A binder for this DUF309 domain-containing protein from Bacillales has to fit a largely helical site where acidic, basic and greasy side chains lie close together. The chemical problem is to cover the greasy parts without leaving polar groups short of partners.

Target sequence: MGHSPSGYPPLYVDFLYYFNVKQDYYECHEVLEELWLEEGRERFYQGLLQVAVGLYHFQNGNVGGALKMMRGALDKLSNYPDPVWMGIDLCQVKRRTKEYLEKLEQFQAKPFSFYAFEIQVTDEELRKRVEQRGR

Starting binder, a 71-residue minibinder: MTREEIFNKAHELVNAYEANGEEAVESAPLTKDDIEGIIHQLEIGYIPEVDEPPIYDSVREVLEILKRRAQ

This is the structural model for those sequences.
Amino acid sequence: MGHSPSGYPPLYVDFLYYFNVKQDYYECHEVLEELWLEEGRERFYQGLLQVAVGLYHFQNGNVGGALKMMRGALDKLSNYPDPVWMGIDLCQVKRRTKEYLEKLEQFQAKPFSFYAFEIQVTDEELRKRVEQRGR
Amino acid sequence: MTREEIFNKAHELVNAYEANGEEAVESAPLTKDDIEGIIHQLEIGYIPEVDEPPIYDSVREVLEILKRRAQ
């Protein structure tokens, strides 16, 4: 862990709310762009931004854009080897992103429909904050 | 243009470049302010440490064209 769980940035909580609860990937982009800039351009946040933007692209029929974003996301998240990081199951995020990337690479031969996935929040305090955000 | 419109236009321009080449980006009816917003959006999503040829080559070409247009 690279920081205190009780000190999660509000924009990080907002990101998890938009990603998991609203499935609003454009808003994920907005909040993570701001968070990334505020946090000294930390690659972790940029990696999560690219997961969300990748889903946005595919949802809107842009297979090439989705492919680019999923590759960038895995590259950035590869710098964070801990399976749990920043209160989430990062291993799960990487796995879901890699599954998406593999399907996108084969899209011409094996087209598939958009599907969402949820980021598993492992830290109880973080989970509570995300749930309360929707109130 | 709104922030979301700028975001969407950035991706449309990359797609247009891939389909129709430089002219699609050169001739796009964009104001200087719109171009600056689009450059910002592309640079956030495609910074060099994640750019991987050939997938990101189109983004770099579009950025090069837009930066010339913004001068």
């Amino acid at each position: 862990m690279g920081h205190s769980p009780s000190g999660y940035p509000p924009l990080y909580v907002d990101f998890l709310y938009y990603f998991n609860v609203k499935q609003d990937y454009y808003e994920c982009h907005e909040v993570l762009e701001e968070l990334w800039l505020e946090e000294g351009r930390e690659r972790f946040y940029q990696g999560l931004l690219q997961v969300a933007v990748g889903l946005y692209h595919f949802q809107n029929g842009n297979v090439g854009g989705a492919l680019k974003m999923m590759r960038g996301a895995l590259d950035k998240l590869s710098n964070y080897p801990d399976p749990v990081w920043m209160g989430i199951d990062l291993c799960q995020v990487k796995r879901r992103t890699k599954e998406y990337l593999e399907k996108l690479e084969q899209f011409q031969a094996k087209p598939f429909s958009f599907y969402a996935f949820e980021i598993q929040v492992t830290d109880e305090e973080l989970r509570k904050r995300v749930e309360q955000r929707g109130r | 243009m709104t922030r979301e419109e700028i975001f969407n236009k950035a991706h449309e321009l990359v797609n247009a470049y891939e389909a129709n080449g430089e002219e699609a980006v050169e001739s796009a009816p964009l104001t200087k302010d719109d171009i600056e917003g689009i450059i910002h959006q592309l640079e956030i999503g495609y910074i060099p440490e994640v750019d991987e040829p050939p997938i990101y080559d189109s983004v770099r070409e579009v950025l090069e064209i837009l930066k010339r247009r913004a001068q």

Every structure and outcome here comes from prediction, and nothing has been measured. Each design mutates the parent, meaning the best binder so far, and is compared with it. Mutations are always in the binder, and target residues are identified as such.

## Design 1: position 49

Q: Is aspartate in place of Glu49 positive, negative or null for predicted affinity?

A: Negative, most likely. In the parent, this loop glutamate only grazes target Arg43. The shorter acid leaves the binder without a reliable pose, which so faint a contact does not explain.

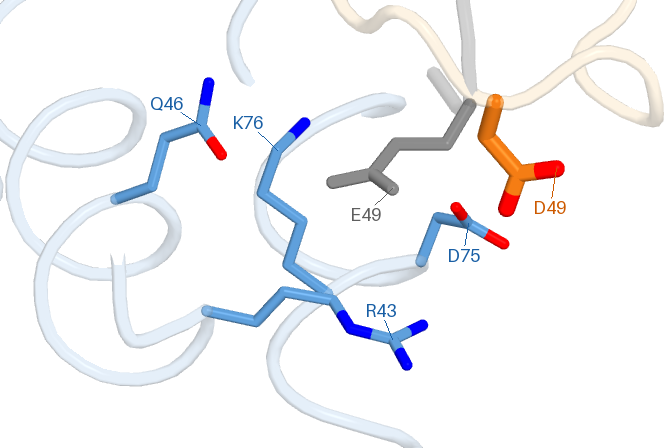
Aspartate in place of Glu49, overlaid on the parent's pose near target Arg43, with the old side chain gray, the new one orange and target residues blue. Throughout, dashed lines are the polar contacts of just the one model drawn; a bond that most other predictions lack is treated as absent in the text.

## Design 2: positions 11 and 55

Q: Is phenylalanine in place of His11, with glutamate in place of Ile55, predicted to improve on the parent?

A: Yes, an improvement, and this becomes the parent. In helix 1, His11 hydrogen-bonds to and rests on target His57. Phenylalanine gives up the bond but lies against target His57, Gly65 and Met69. In helix 4, Glu55 contacts target Arg71 as isoleucine does. Broader nonpolar contact and complementary charge may both help, but their shares cannot be separated.

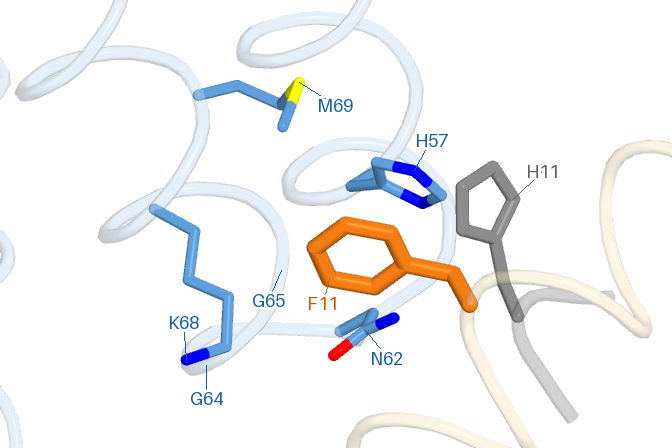
Phenylalanine in place of His11, near target His57, Gly65 and Met69.

## Design 3: position 8

Q: Does glutamine in place of Asn8 leave less predicted affinity than the parent has?

A: Yes, less. Both amides, on helix 1, touch and hydrogen-bond to target Tyr56, so the contacts do not explain the loss. The extra length may fit less comfortably.

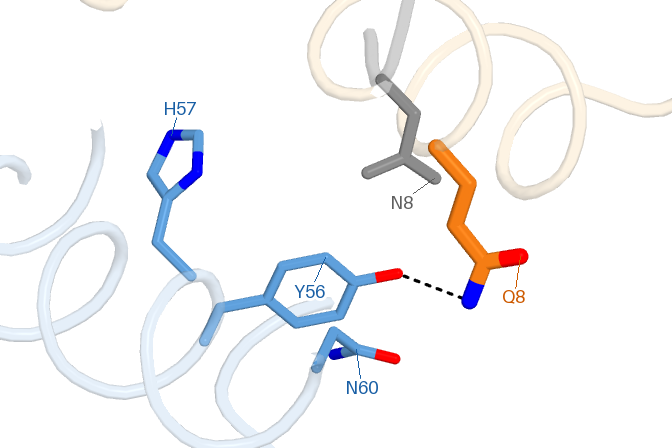
Glutamine in place of Asn8, near target Tyr56.

## Design 4: position 3

Q: How does histidine in place of Arg3 rate for predicted affinity?

A: Negative, most likely. Arg3, in helix 1, forms a salt bridge with target Glu30. Histidine, shorter and mostly neutral, only brushes target Tyr26 and Glu30. Binder Glu4 also loses its hydrogen bond to target Tyr56, and binder Phe11 its contact with target Met69.

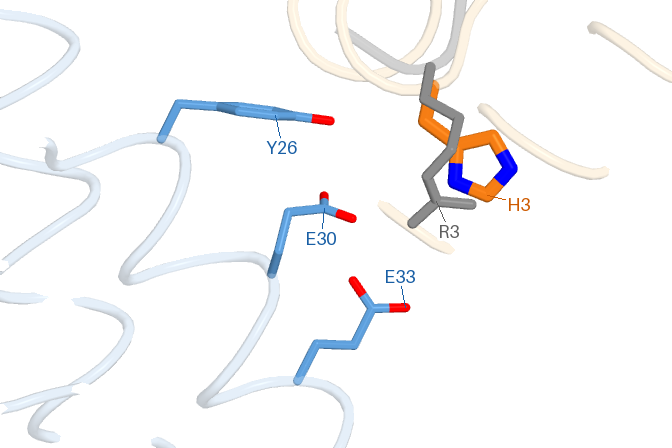
Histidine in place of Arg3, near target Tyr26, Glu30 and Glu33.

## Design 5: positions 15 and 41

Q: Is glycine in place of Asn15, with tyrosine in place of Gln41, predicted to be an improvement?

A: No, a step backward. Glycine forfeits the hydrogen bond from Asn15 to target Asn62 and may loosen helix 1. In helix 3, Gln41 hydrogen-bonds to target His29, whereas tyrosine leans on that ring and bonds to target Tyr26 and Glu30. Binder Glu4 trades its backbone bond to target Tyr26 for contact with target Tyr56. Either mutation could be responsible.

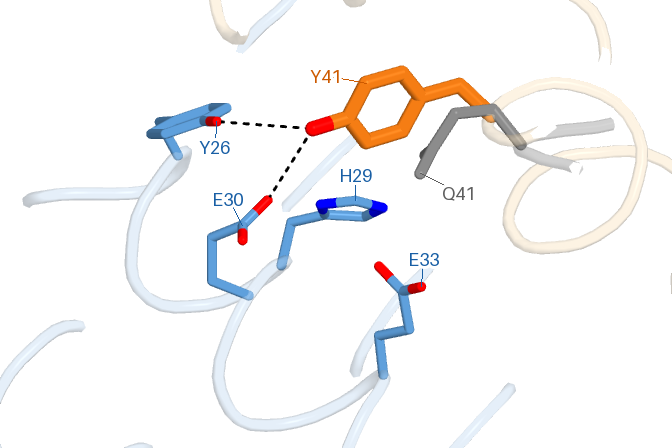
Tyrosine in place of Gln41, near target Tyr26, His29 and Glu30.

## Design 6: positions 44 and 49

Q: With tyrosine in place of Ile44 and tryptophan in place of Glu49, does the binder retain less predicted affinity?

A: Yes, it retains less. Ile44, in helix 3, nestles against target Glu33 and Trp36, which tyrosine hardly reaches. Glu49 forms a salt bridge with target Arg43 in this parent, while tryptophan merely skims target Trp36, Gln46 and Lys76. Both positions lose contact, so neither takes the blame alone.

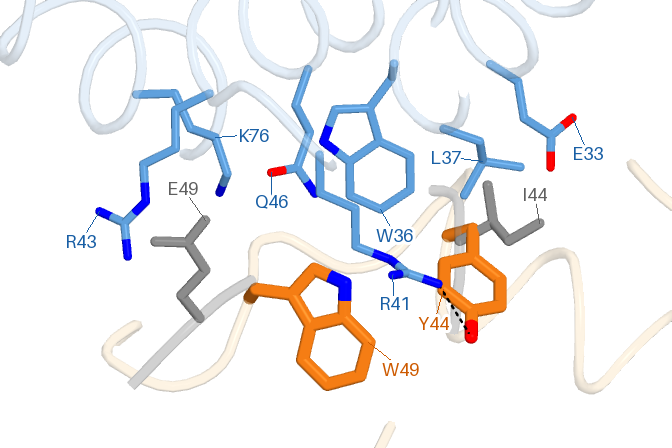
Tyrosine in place of Ile44 and tryptophan in place of Glu49, near target Glu33, Trp36 and Arg43.

## Design 7: position 48

Q: Is glutamate in place of Pro48 positive, negative or null for predicted affinity?

A: Negative, most likely. The loop proline only grazes target Gln46, while glutamate rests on target Trp36 and pairs with target Arg41. These gains do not explain the result; perhaps the loop needs proline's stiffness.

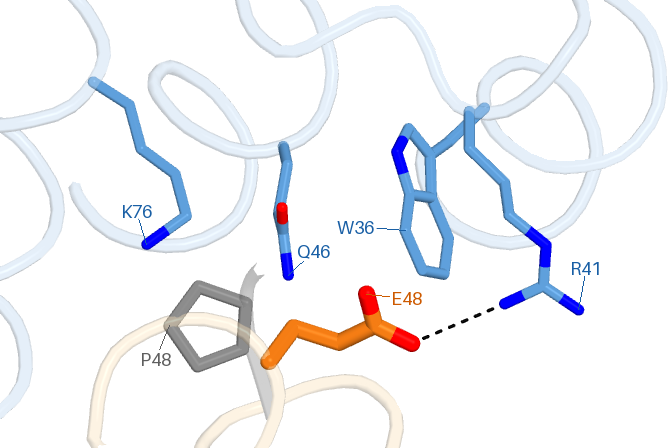
Glutamate in place of Pro48, near target Trp36, Arg41 and Gln46.

## Design 8: position 7

Q: Is histidine in place of Phe7 predicted to improve on the parent?

A: No, a large step backward. From helix 1, Phe7 sits among target Tyr26, His29, Val53 and Tyr56. With histidine, no dependable pose emerges. A smaller, polar ring probably suits this largely aromatic pocket poorly.

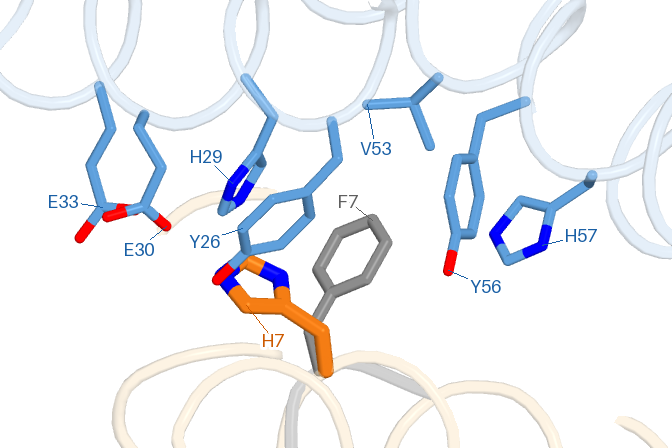
Histidine in place of Phe7, overlaid on the parent's pose among target Tyr26, His29, Val53 and Tyr56.

## Design 9: positions 3 and 18

Q: Do glutamine in place of Arg3 and methionine in place of Glu18 leave less predicted affinity?

A: Yes, far less. In the parent, these helix 1 residues form salt bridges, Arg3 with target Glu30 and Glu18 with target Lys68. With both charges gone, the binder has no convincing pose, though the cost of each mutation is unknown.

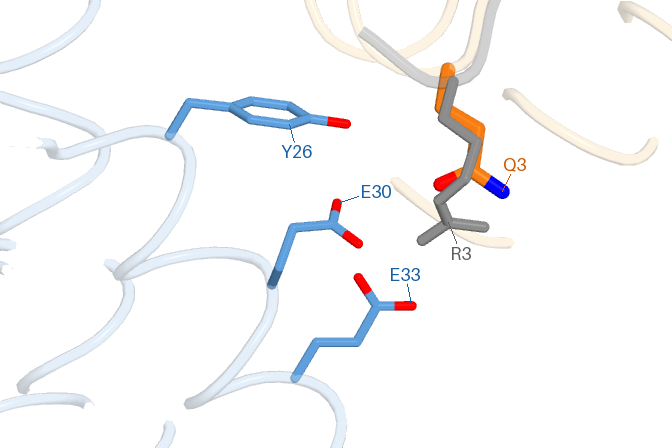
Glutamine in place of Arg3, near target Glu30 and Glu33.

## Design 10: position 45

Q: How does valine in place of Gly45 rate for predicted affinity?

A: Strongly positive, most likely, and this becomes the parent. Glycine, in helix 3, scarcely meets target Gln46 and Gln50. Valine presses against target Gln50 and Met69, apparently filling a vacant space. Binder Pro53 also gains contact with target Arg71, and binder Glu55 with target Lys68.

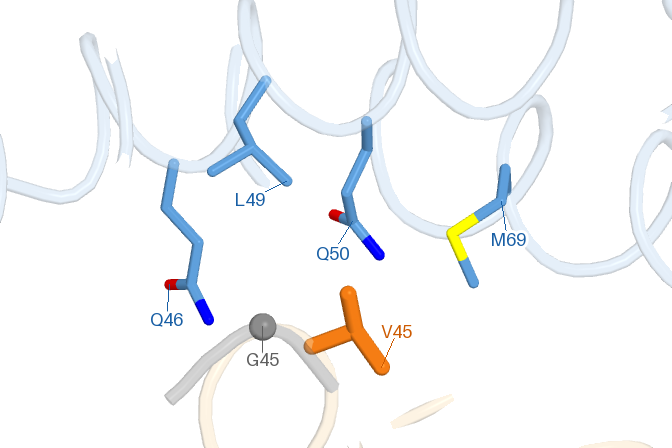
Valine in place of Gly45, near target Gln50 and Met69.

## Design 11: position 45

Q: Is tyrosine in place of Val45 predicted to be an improvement?

A: No, a step backward. Tyrosine keeps valine's contacts, adds target Leu49 and Val53, and makes a backbone hydrogen bond with target Lys76. However, binder Pro53 and Glu55 lose the contacts that came with valine, Glu55 loses a salt bridge to target Arg71, and binder Asp51 nears the like-charged target Asp75. The large ring may push the binder out of position.

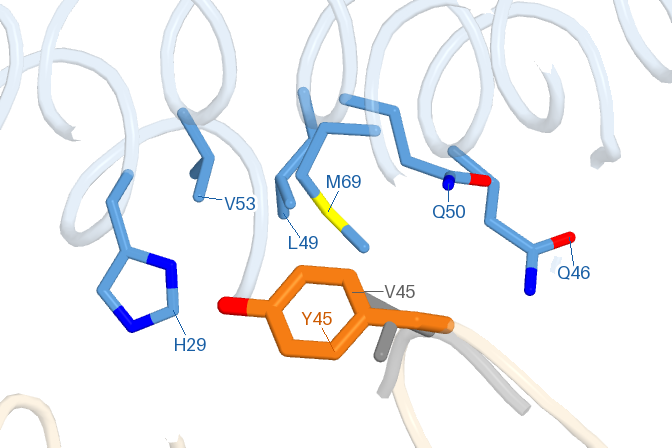
Tyrosine in place of Val45, near target Leu49, Gln50, Val53 and Met69.

## Design 12: position 47

Q: Does aspartate in place of Ile47 leave less predicted affinity?

A: No, the binder holds more, and this becomes the parent. The loop isoleucine rests on target Gln46, whereas aspartate forms a salt bridge with target Arg43. Binder Glu55 also gains contact with target Leu67. An acid seems better matched to this polar spot.

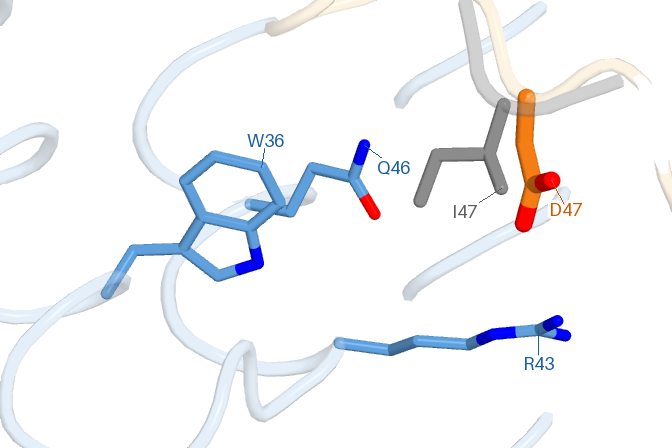
Aspartate in place of Ile47, near target Arg43 and Gln46.

## Design 13: position 18

Q: Is glutamine in place of Glu18 positive, negative or null for predicted affinity?

A: Negative, most likely. The salt bridge to target Lys68 becomes a hydrogen bond. The side chains are similar in shape, so the lost charge probably matters.

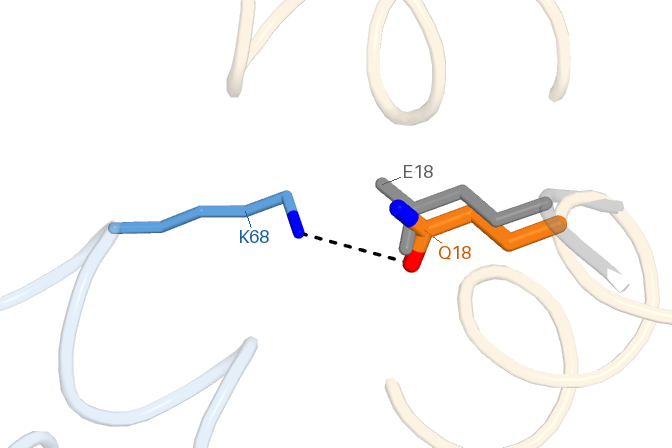
Glutamine in place of Glu18, near target Lys68.

## Design 14: position 44

Q: Is lysine in place of Ile44 predicted to improve on the parent?

A: No, a step backward. Lysine keeps the contacts with target Glu33 and Trp36 and the backbone bond with target Gln46. It adds a salt bridge to target Glu33 and a hydrogen bond to target His29, but loses target Leu49. Isoleucine's compact nonpolar fit appears to be worth more.

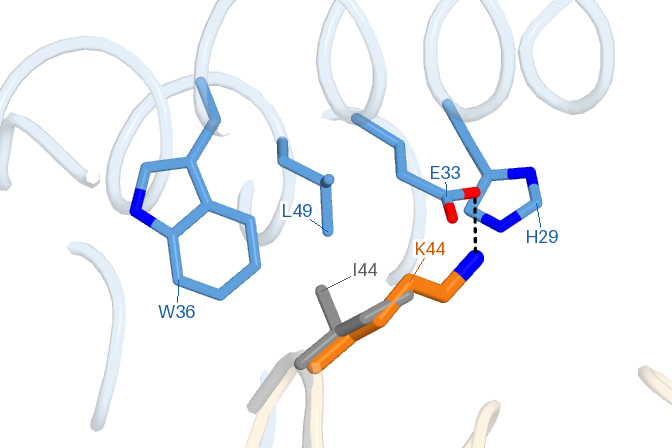
Lysine in place of Ile44, near target His29, Glu33, Trp36 and Leu49.

## Design 15: position 8

Q: With aspartate in place of Asn8, does the binder retain less predicted affinity?

A: No, about the same, and the parent stays. Aspartate lies less closely on target Tyr56 but keeps the hydrogen bond. Together with the glutamine result, this suggests that length matters more than charge here.

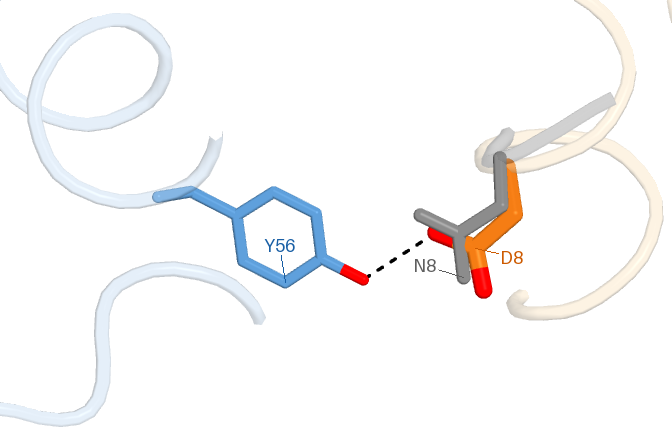
Aspartate in place of Asn8, near target Tyr56.

## Design 16: position 16

Q: How does glutamate in place of Ala16 rate for predicted affinity?

A: Null, most likely, so the parent stays. Neither residue makes lasting contact with the target from this helix 1 position. Binder Tyr56 gains contact with target Gly72, without evident benefit.

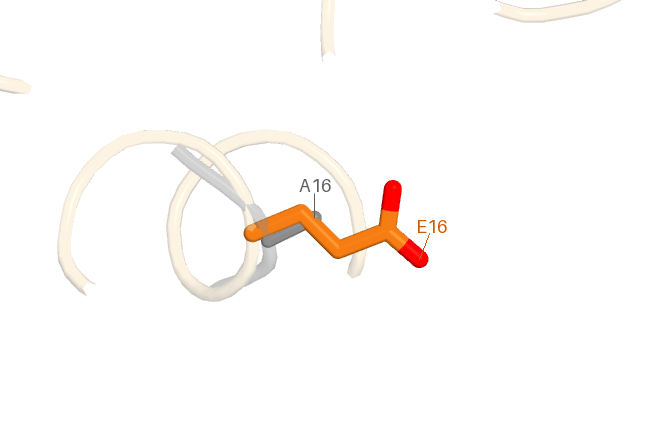
Glutamate in place of Ala16, with no target residue close enough to draw.

## Design 17: position 55

Q: Is glutamine in place of Glu55 predicted to be an improvement?

A: No, a step backward. Glutamate lies along target Leu67, Lys68 and Arg71 and forms a salt bridge with the arginine. Glutamine only rests on target Arg71, and binder Glu52, Pro53 and Tyr56 each lose a contact. The charge may help seat this whole stretch.

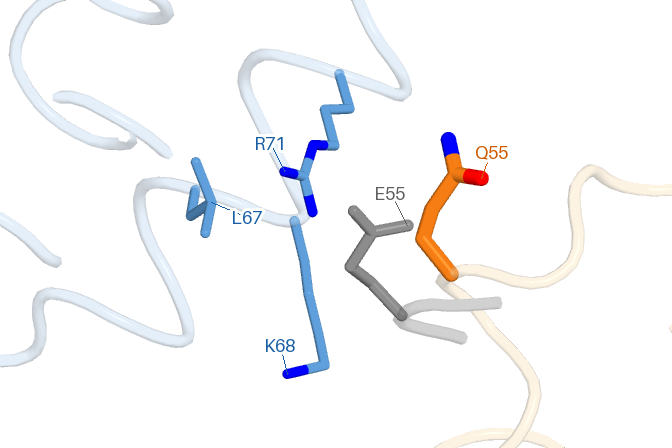
Glutamine in place of Glu55, near target Leu67, Lys68 and Arg71.

## Design 18: positions 8 and 58

Q: Do tyrosine in place of Asn8 and methionine in place of Ser58 leave less predicted affinity?

A: Yes, far less. Tyrosine touches target Tyr56 and Asn60 but drops the hydrogen bond. In helix 4, methionine only brushes target Lys68, as serine does. Salt bridges from binder Arg3 to target Glu33 and binder Glu52 to target Lys76 also vanish. Bulk at position 8 is a plausible cause, but it is not isolated.

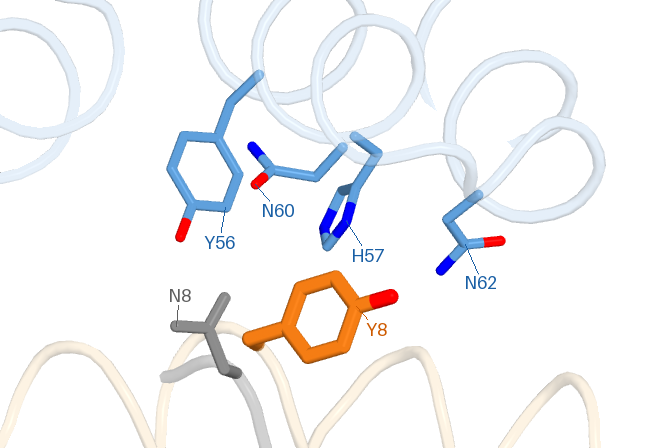
Tyrosine in place of Asn8, near target Tyr56 and Asn60.

## Design 19: position 18

Q: Is isoleucine in place of Glu18 positive, negative or null for predicted affinity?

A: Strongly negative, most likely. The salt bridge with target Lys68 dwindles to a glancing touch, and binder Glu55 loses contact with target Leu67. Unlike glutamine, isoleucine cannot even hydrogen-bond to the lysine, which may explain the larger loss.

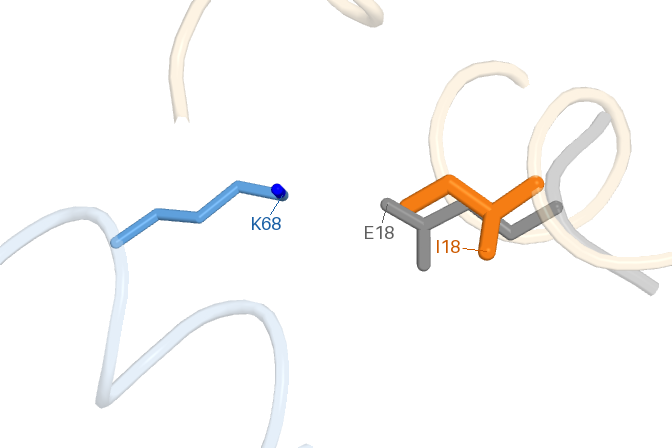
Isoleucine in place of Glu18, near target Lys68.

## What this target wants

The best binder is design 12, which carries Phe11, Val45, Asp47 and Glu55. It is predicted to bind far better than the starting binder, with a confidently modelled interface.

Final sequence: MTREEIFNKAFELVNAYEANGEEAVESAPLTKDDIEGIIHQLEIVYDPEVDEPPEYDSVREVLEILKRRAQ

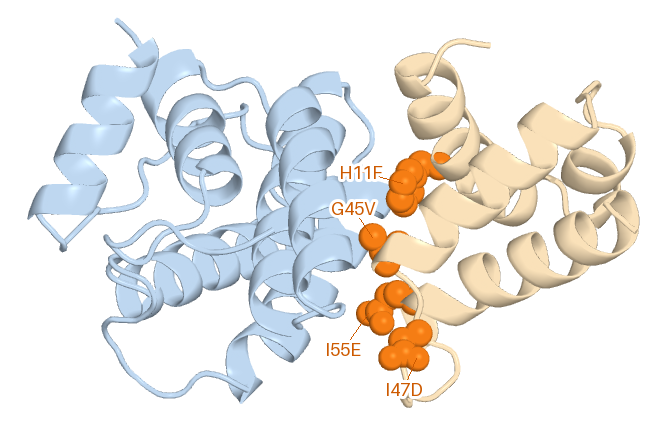
The final complex, with the target pale blue, the binder pale orange and side chains that differ from the start as orange spheres.

The predictions favor nonpolar side chains of the right size: binder Phe7 in the pocket lined by target Tyr26, His29, Val53 and Tyr56, binder Ile44 against target Trp36 and Leu49, and binder Val45 against target Gln50 and Met69. Binder Phe11 rests on target His57, though it is never tested alone.

Around these, they favor matched charges: binder Arg3 for target Glu30 and Glu33, and acids at binder positions 18, 47 and 55 for target Lys68, Arg43 and Arg71, respectively. Binder position 8 suits a short side chain that hydrogen-bonds to target Tyr56.

They argue against neutralizing those charges, putting histidine at binder position 7 or lysine at 44, enlarging position 45 to tyrosine, and swapping Pro48 for glutamate. Added contacts alone do not ensure a predicted gain, especially when others are lost elsewhere.